# Mutating a helical minibinder against a GCN5-like N-acetyltransferase

The surface covered by the binder spanned helices, strands and loops of a GCN5-like N-acetyltransferase from Halobacteria, mixing aliphatic and aromatic patches with charged, mostly acidic residues. The 67-residue minibinder lay against it with two helices. All structures and binding effects described here were computed, and none were measured.

Target sequence: MPGEVFLRSERVTLRTVEPEDAELLQRARNDPDLREGLLFRSPSTRGEVEAFIEESVEGDDESQNLLICVSDEPIGAVDLFDIHRESATLAYWLLPDHHGDGYATEAVALVIDHAFDTLGLNHLVAWTIGYNGASQALLGRLGFSHEGTYREHVFRKGEHHDTEHYGILADEWTGSESILDGGSPD

Starting binder: SEEKRARNLGMYIATMMMFLAILQEAIEKTDPDDPKRKELEEDFEFMSIFAQFYIDKYQRMQEELNS

Modelled complex:
């Protein structure tokens, strides 16, 4: 069964991750090439993954882990997590074949509305690894401010990488309608 | 609560892993000489770095909850 539609715009729907998505997650967690590149310790059964997803959905009434869908096909994700006090981390990801059509901008704008208007947050942070012009442009269009560079913040495969950090305040957010009606797609 | 925050992070990791698997499959289906393959590989690498950072954080949170 498809996941529940949580938020929508004219072109995208944001749906919850459901136990039906567990097969893909199990495959990813047990994939030997992914495990070689990531520090996973042991395989997970489908039942363990399904229980994890169900527990996360049931126990989480404020965080959002949403698939970005176009015509019922998942093309990316947008997530709101690490919520405490009045702040949260926002992350998004879009498959490369779907870059440049404004879908990520639409999806992220809907989640920012939700974060500020429904969850009552005051502050959102986002960060990227190294220079990422597409993400920088999207965050700028949405009104994020660049707040700093953490030098050599992350390490992988023998290399250190800088991270770039952005923030937006609720008072700076003009609403998704202003982005969707008059803004450029990304 | 810390338990709720750990579950939130775990679900975020799950969604990243799903897209890493999709990217890996797309790379395997793309001709090695196709310039799109390099774009896919760069996205895979960036997402892998991001995923590892949060997997490490998640494991530390789980150790603290279980101690």
């Amino acid at each position: 069964m498809p996941g529940e539609v949580f938020l929508r715009s004219e072109r995208v729907t944001l749906r919850t991750v459901e136990p039906e998505d567990a097969e893909l997650l199990q495959r990813a967690r047990n994939d030997p090439d992914l495990r070689e590149g990531l520090l996973f310790r042991s395989p997970s059964t489908r039942g363990e993954v399904e229980a994890f997803i169900e527990e996360s959905v049931e126990g989480d009434d404020e965080s959002q882990n949403l698939l970005i869908c176009v015509s019922d096909e998942p093309i990316g994700a947008v997530d709101l997590f690490d919520i405490h006090r009045e702040s949260a981390t926002l992350a998004y990801w879009l498959l490369p074949d779907h870059h440049g059509d404004g879908y990520a901008t639409e999806a992220v704008a809907l989640v920012i509305d939700h974060a500020f208007d429904t969850l009552g947050l005051n502050h959102l942070v986002a960060w990227t690894i190294g220079y990422n012009g597409a993400s920088q442009a999207l965050l700028g269009r949405l009104g994020f401010s660049h707040e700093g560079t953490y030098r050599e913040h992350v390490f992988r495969k023998g290399e250190h990488h800088d991270t770039e950090h952005y923030g937006i305040l609720a008072d700076e957010w003009t609403g998704s309608e202003s982005i969707l009606d008059g803004g450029s797609p990304d | 609560s810390e338990e709720k925050r750990a579950r939130n992070l775990g679900m975020y990791i799950a969604t990243m892993m799903m897209f890493l698997a999709i990217l890996q499959e797309a790379i395997e289906k793309t001709d090695p000489d196709d310039p799109k393959r390099k774009e896919l590989e760069e996205d895979f690498e960036f997402m892998s770095i991001f995923a590892q950072f949060y997997i490490d954080k998640y494991q530390r949170m789980q150790e603290e909850l279980n101690s």

Each trial was made on, and compared with, the working design, meaning the best binder so far. Mutations were carried forward only where stated.

## Trial 1: M18Y/S48D

Here M18Y/S48D was examined, and predicted binding was diminished. On helix 1, tyrosine lay against target L24 and L25, as methionine had. On helix 2, aspartate turned a glancing contact with target R156 into a salt bridge. However, binder M17 exchanged target L34 and L38 for L39, and binder I22 lost target L24. The bulky ring may have disturbed its neighbours, though neither mutation was tested alone.

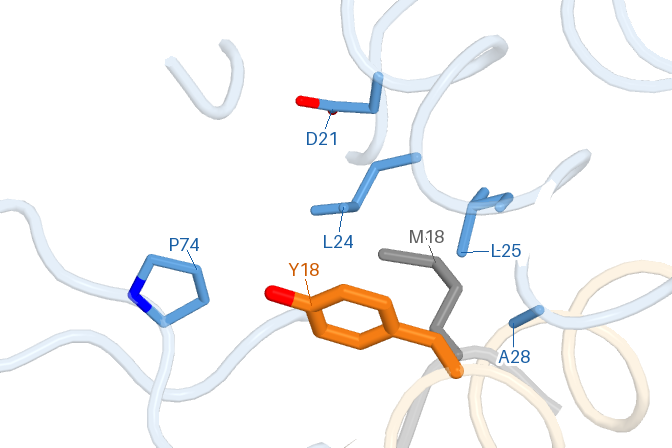
M18Y, with the old side chain gray, the new one orange, and target residues including L24, L25 and A28 blue. Each close-up shows one of several predicted models, with close polar atoms joined by dashes; the text counts only contacts that most of the models share.

## Trial 2: E45D

Once E45D was made, the binder was expected to grip about as tightly as the working design. The shorter acid on helix 2 preserved the salt bridge to target R156, suggesting that either length could reach.

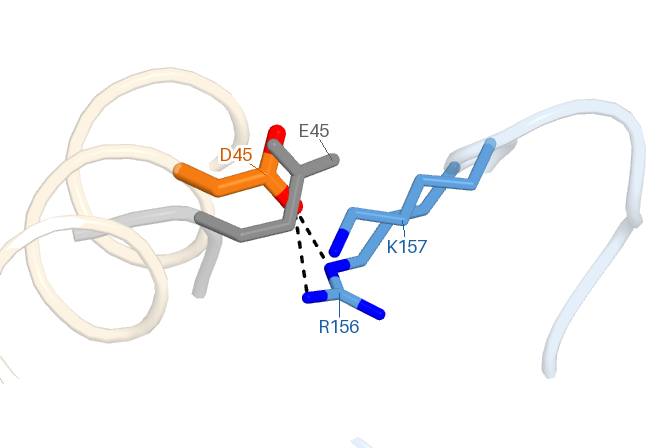
E45D beside target R156 and K157.

## Trial 3: E45Q

Modelled engagement of the target by the E45Q variant persisted essentially unchanged. Neutral glutamine gave up the bridge to target R156, while binder K4 formed one with target E62. The original bridge was apparently either dispensable or compensated for.

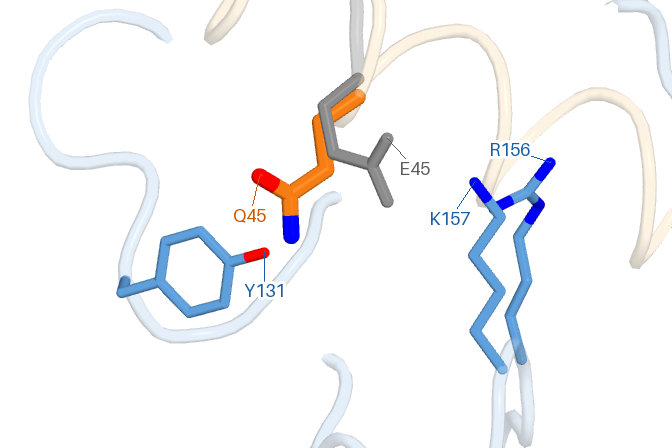
E45Q with target Y131, R156 and K157.

## Trial 4: M18V/K36Y

M18V/K36Y was predicted to leave binding about the same. Valine, smaller but still nonpolar, retained methionine's contacts with target L24 and L25. On helix 2, tyrosine replaced lysine's salt bridge to target D97 with a hydrogen bond to that residue's backbone and packing against P96 and D97, perhaps an even trade.

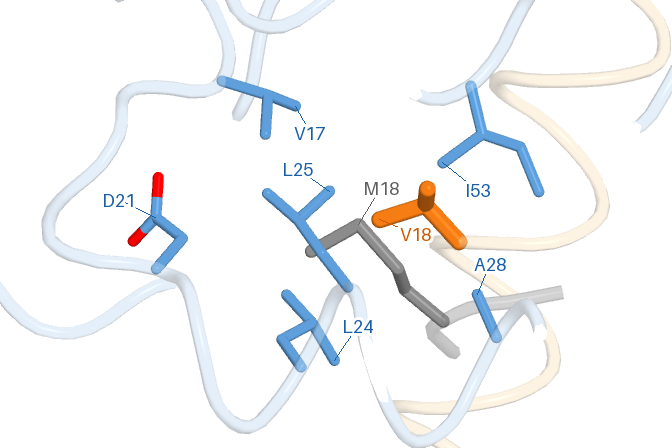
M18V among target V17, L24, L25 and I53.

## Trial 5: A14W/D43V

A14W/D43V seemed to leave computed affinity where it was. Alanine on helix 1 had touched target L25, and tryptophan also reached R29, V49 and F52. Valine on helix 2 rested on target P96, as aspartate had. Position 14 evidently had room for a ring, although the added contacts brought this pair no clear benefit.

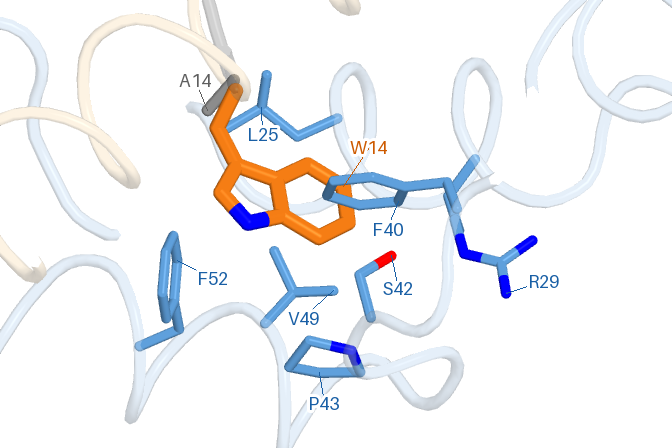
A14W with target L25, R29, V49 and F52.

## Trial 6: I49E/K57L

When I49E/K57L was examined, predicted binding was reduced, and the variant had no reliable placement on the target. Binder I49 had nestled among target I129, V154, R156 and H161, while binder K57 had paired with target D82. Putting a charge into a partly hydrophobic site, removing the salt bridge, or both could have unsettled helix 2.

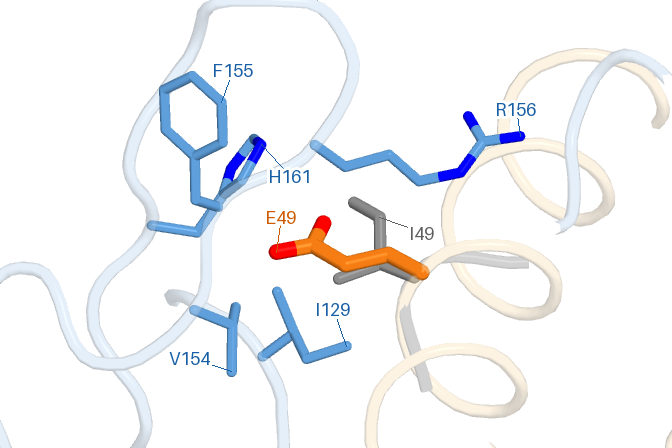
I49E laid onto the earlier design's pose, near target I129, V154, R156 and H161.

## Trial 7: M11G

With M11G in place, the binder was expected to hold about as firmly as before. Methionine on helix 1 had contacted target V17, I53, S56 and N65, whereas glycine only grazed the last two. Despite its reach, this side chain appeared to contribute little.

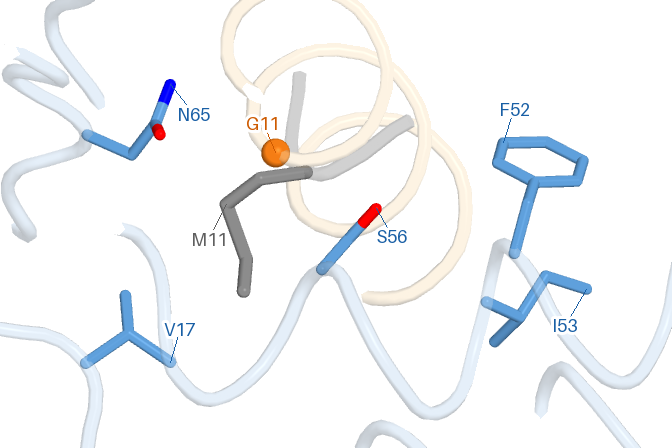
M11G facing target V17, I53, S56 and N65.

## Trial 8: A14G/Q52F

Predicted engagement by the A14G/Q52F variant waned sharply, leaving no dependable bound structure. Binder A14 had touched target L25, and binder Q52 had packed against target L38 and L39, hydrogen-bonding to the latter's backbone. Glycine can loosen a helix, and phenylalanine's side chain cannot make that bond, so either might have been responsible.

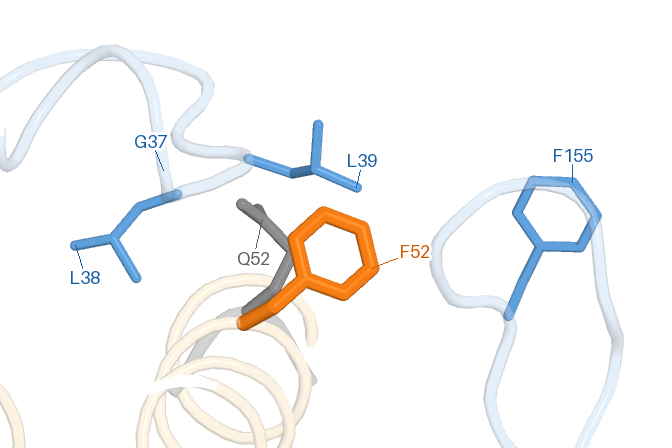
Q52F near target G37, L38, L39 and F155.

## Trial 9: M18Q

M18Q was predicted to weaken binding. The new contacts could not be assigned with confidence, but methionine had lain on target L24 and L25. Glutamine is similar in size, which suggested that its polarity suited these leucines poorly.

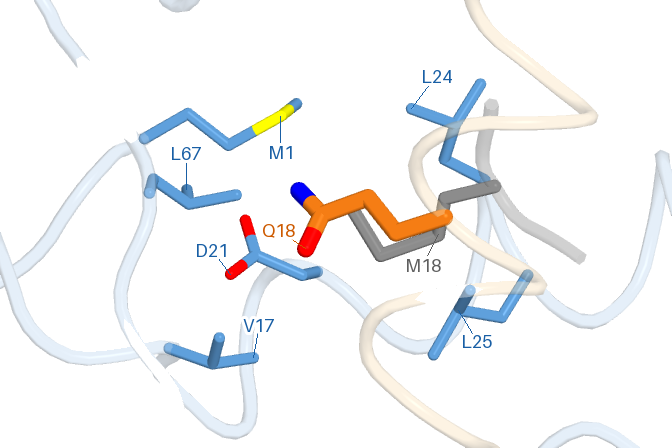
M18Q with target V17, L24, L25 and L67.

## Trial 10: M18Q/M47R

M18Q/M47R appeared to leave computed affinity lower, again without a trustworthy pose. Besides making position 18 polar, it placed a charge where binder M47, on helix 2, had met target W93. Since M18Q was unfavorable alone, arginine's own effect remained unknown.

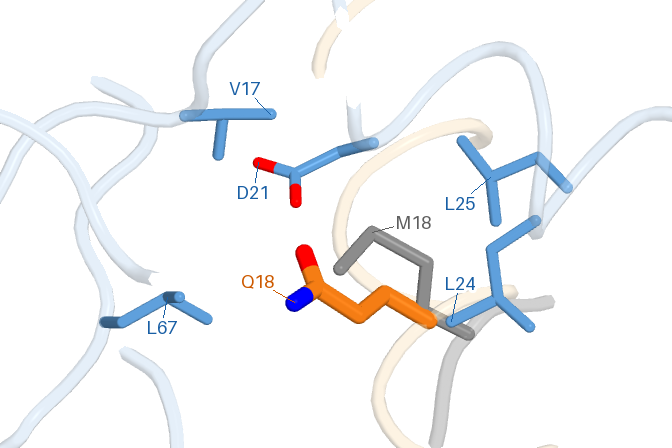
M18Q beside target D21, L24 and L25.

## Trial 11: L9I

Here L9I was examined, and predicted binding was enhanced. Leucine on helix 1 had leaned on target F81, while isoleucine leaned on neighbouring D82. Binder N8 gained packing with target F81, and binder R5 with target H84. Branching closer to the backbone may have reseated this end of the helix against the target's strand and loop. L9I entered the working design.

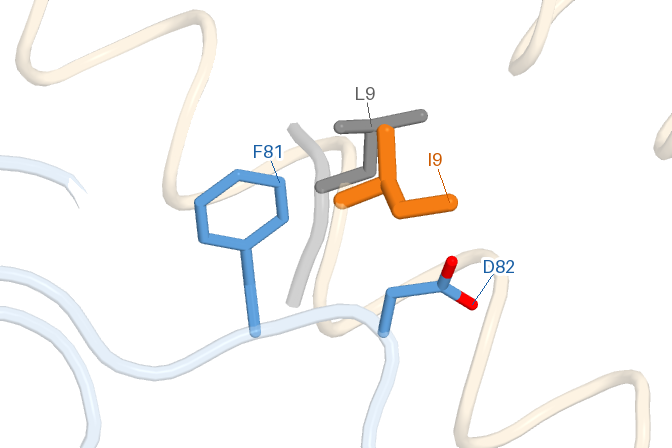
L9I next to target F81 and D82.

## Trial 12: M11Y

Once M11Y was made, the modelled grip was looser than the working design's. Methionine had by now been resting on target F52 and S56. Tyrosine met target S56 and N65, and binder N8 lost its packing on target F81. Given that glycine had been tolerated earlier, a rigid ring here probably nudged the helix out of position.

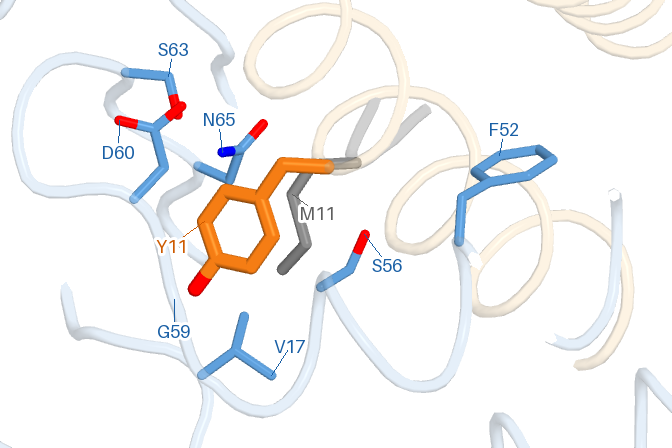
M11Y among target F52, S56 and N65.

## Trial 13: N8S

Computed engagement by the N8S variant intensified. Like asparagine, serine on helix 1 touched target F81 and hydrogen-bonded to the backbone of D82. Farther along, binder A14 gained target V49, and binder M18 gained target V17 and I53. A smaller polar group may have let the helix settle while preserving the bond. N8S was carried forward.

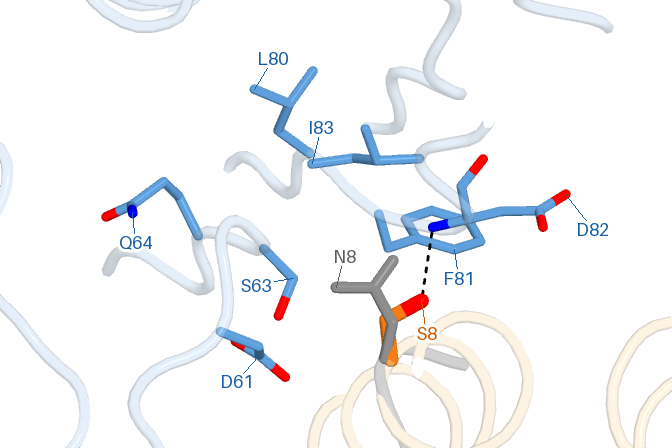
N8S with target S63, F81 and D82.

## Trial 14: F50R/Q59S

F50R/Q59S was predicted to strengthen binding. Phenylalanine had packed against target W127 and T128; arginine stayed on W127 and added a hydrogen bond to its backbone. Near the end of helix 2, serine surrendered glutamine's bond to the backbone of target R41 and merely brushed R41 and T45. Arginine's aliphatic stem and polar tip plausibly suited the target strand, but the two effects were not separated. Both mutations were kept.

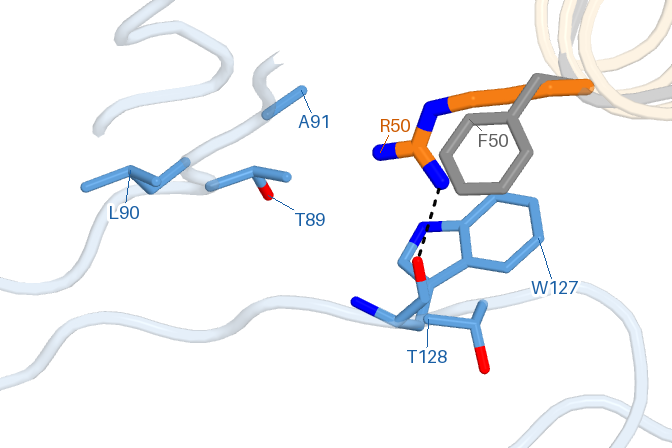
F50R near target A91, W127 and T128.

## Trial 15: F19L/A51P

F19L/A51P seemed to leave predicted affinity far lower, and no convincing complex emerged. Binder F19, on helix 1, had covered target L67, G76, A77 and W93, a surface leucine might fill less well. Binder A51 had scarcely reached target L38, but proline there could have kinked helix 2. Either explanation remained possible.

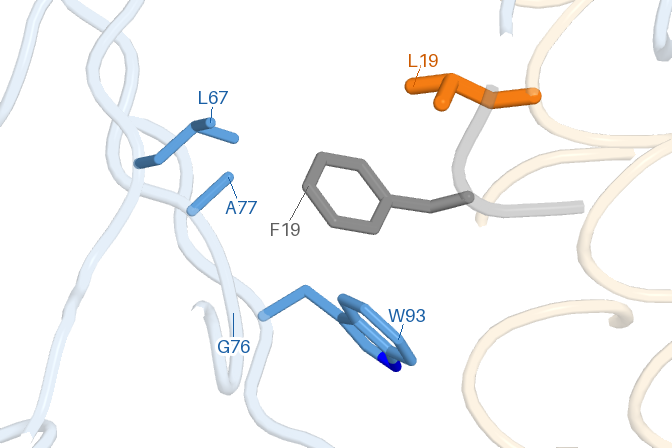
F19L laid onto the earlier design's pose, with target L67, G76, A77 and W93.

## Trial 16: R5A/I9H

When R5A/I9H was examined, modelled binding was greatly diminished, and the binder's placement became uncertain. Binder R5 had formed a salt bridge with target D82 and a hydrogen bond with H84, neither available to alanine. Histidine also put a polar ring where binder I9 had packed against target D82. Together they may have released helix 1 from this loop.

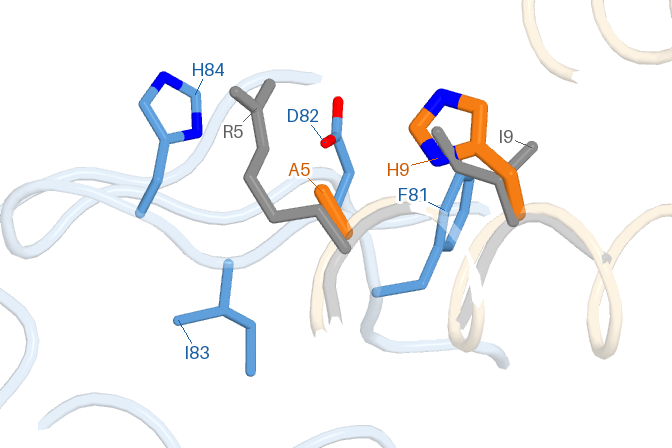
R5A/I9H laid onto the earlier design's pose, beside target F81, D82, I83 and H84.

## Trial 17: A14F/T15M

With A14F/T15M made, the binder was expected to grip more tightly. Alanine had been touching target I53, whereas phenylalanine reached target L25, F40 and F52, a hydrophobic patch suited to an aromatic ring. Threonine had only skimmed the target, while the longer methionine packed against its V17, N65 and D79. Better filling beneath helix 1 was a likely cause, though tryptophan at 14 had brought no gain in an earlier pairing, and neither mutation could take sole credit. Both joined the working design.

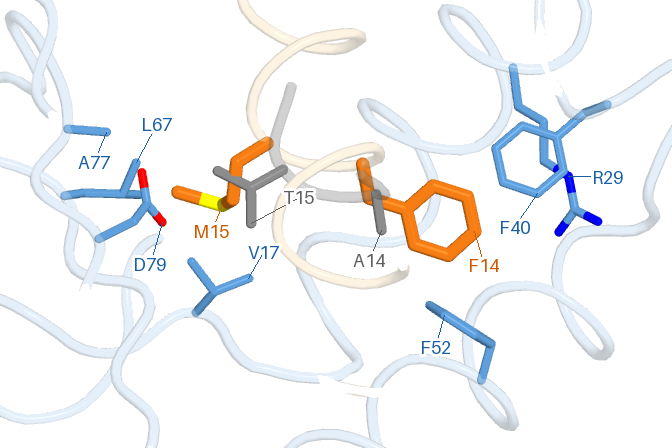
A14F/T15M among target V17, F40, F52 and D79.

## Trial 18: S59N

Predicted engagement by the S59N variant stayed much the same. Serine had no lasting target contact, and asparagine added a hydrogen bond to the backbone of target G37. That bond may simply have replaced one with water.

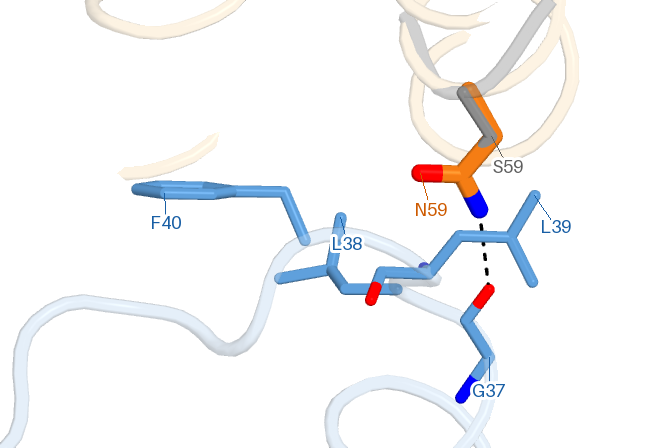
S59N near target G37, L38, L39 and F40.

## The final design

The best design carried N8S/L9I/A14F/T15M/F50R/Q59S. It was predicted to bind far better than the starting binder, with a confidently modelled interface.

Final binder: SEEKRARSIGMYIFMMMMFLAILQEAIEKTDPDDPKRKELEEDFEFMSIRAQFYIDKYSRMQEELNS

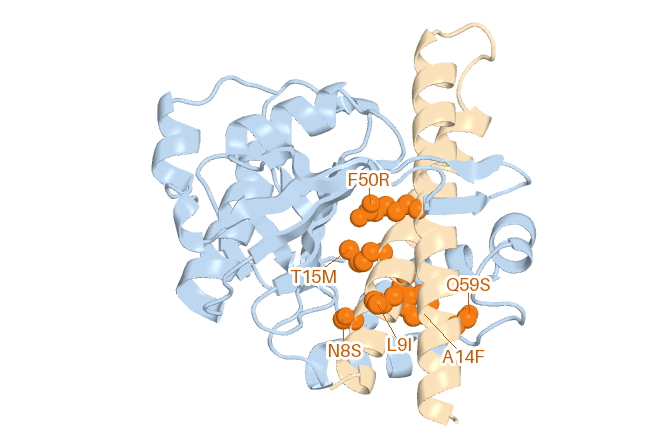
The whole final complex, with the target pale blue, the binder pale orange, and side chains that differ from the start as orange spheres.

## What the target wanted from a binder

On helix 1, the predictions favored arginine at 5, a small hydrogen-bonding serine at 8 and isoleucine at 9, gathered around target F81, D82 and H84. They also favored phenylalanine at 14 together with methionine at 15, a nonpolar side chain at 18 against target L24, and possibly an aromatic at 19 near target W93.

On helix 2, the favored design retained hydrophobic I49 against target I129 and V154, aromatic F53 and Y54 on target W127, and K57 paired with target D82, although none was tested alone. Arginine at 50, bonded to the backbone of target W127, was favored alongside serine at 59.

Positions 45 and 59 tolerated the polar exchanges tried, and position 11 tolerated glycine. The predictions argued against tyrosine at 11 and glutamine at 18, against the pairs M18Y/S48D and I49E/K57L, and most strongly against pairs that removed R5 or combined a helix-weakening glycine or proline with the replacement of an established contact residue.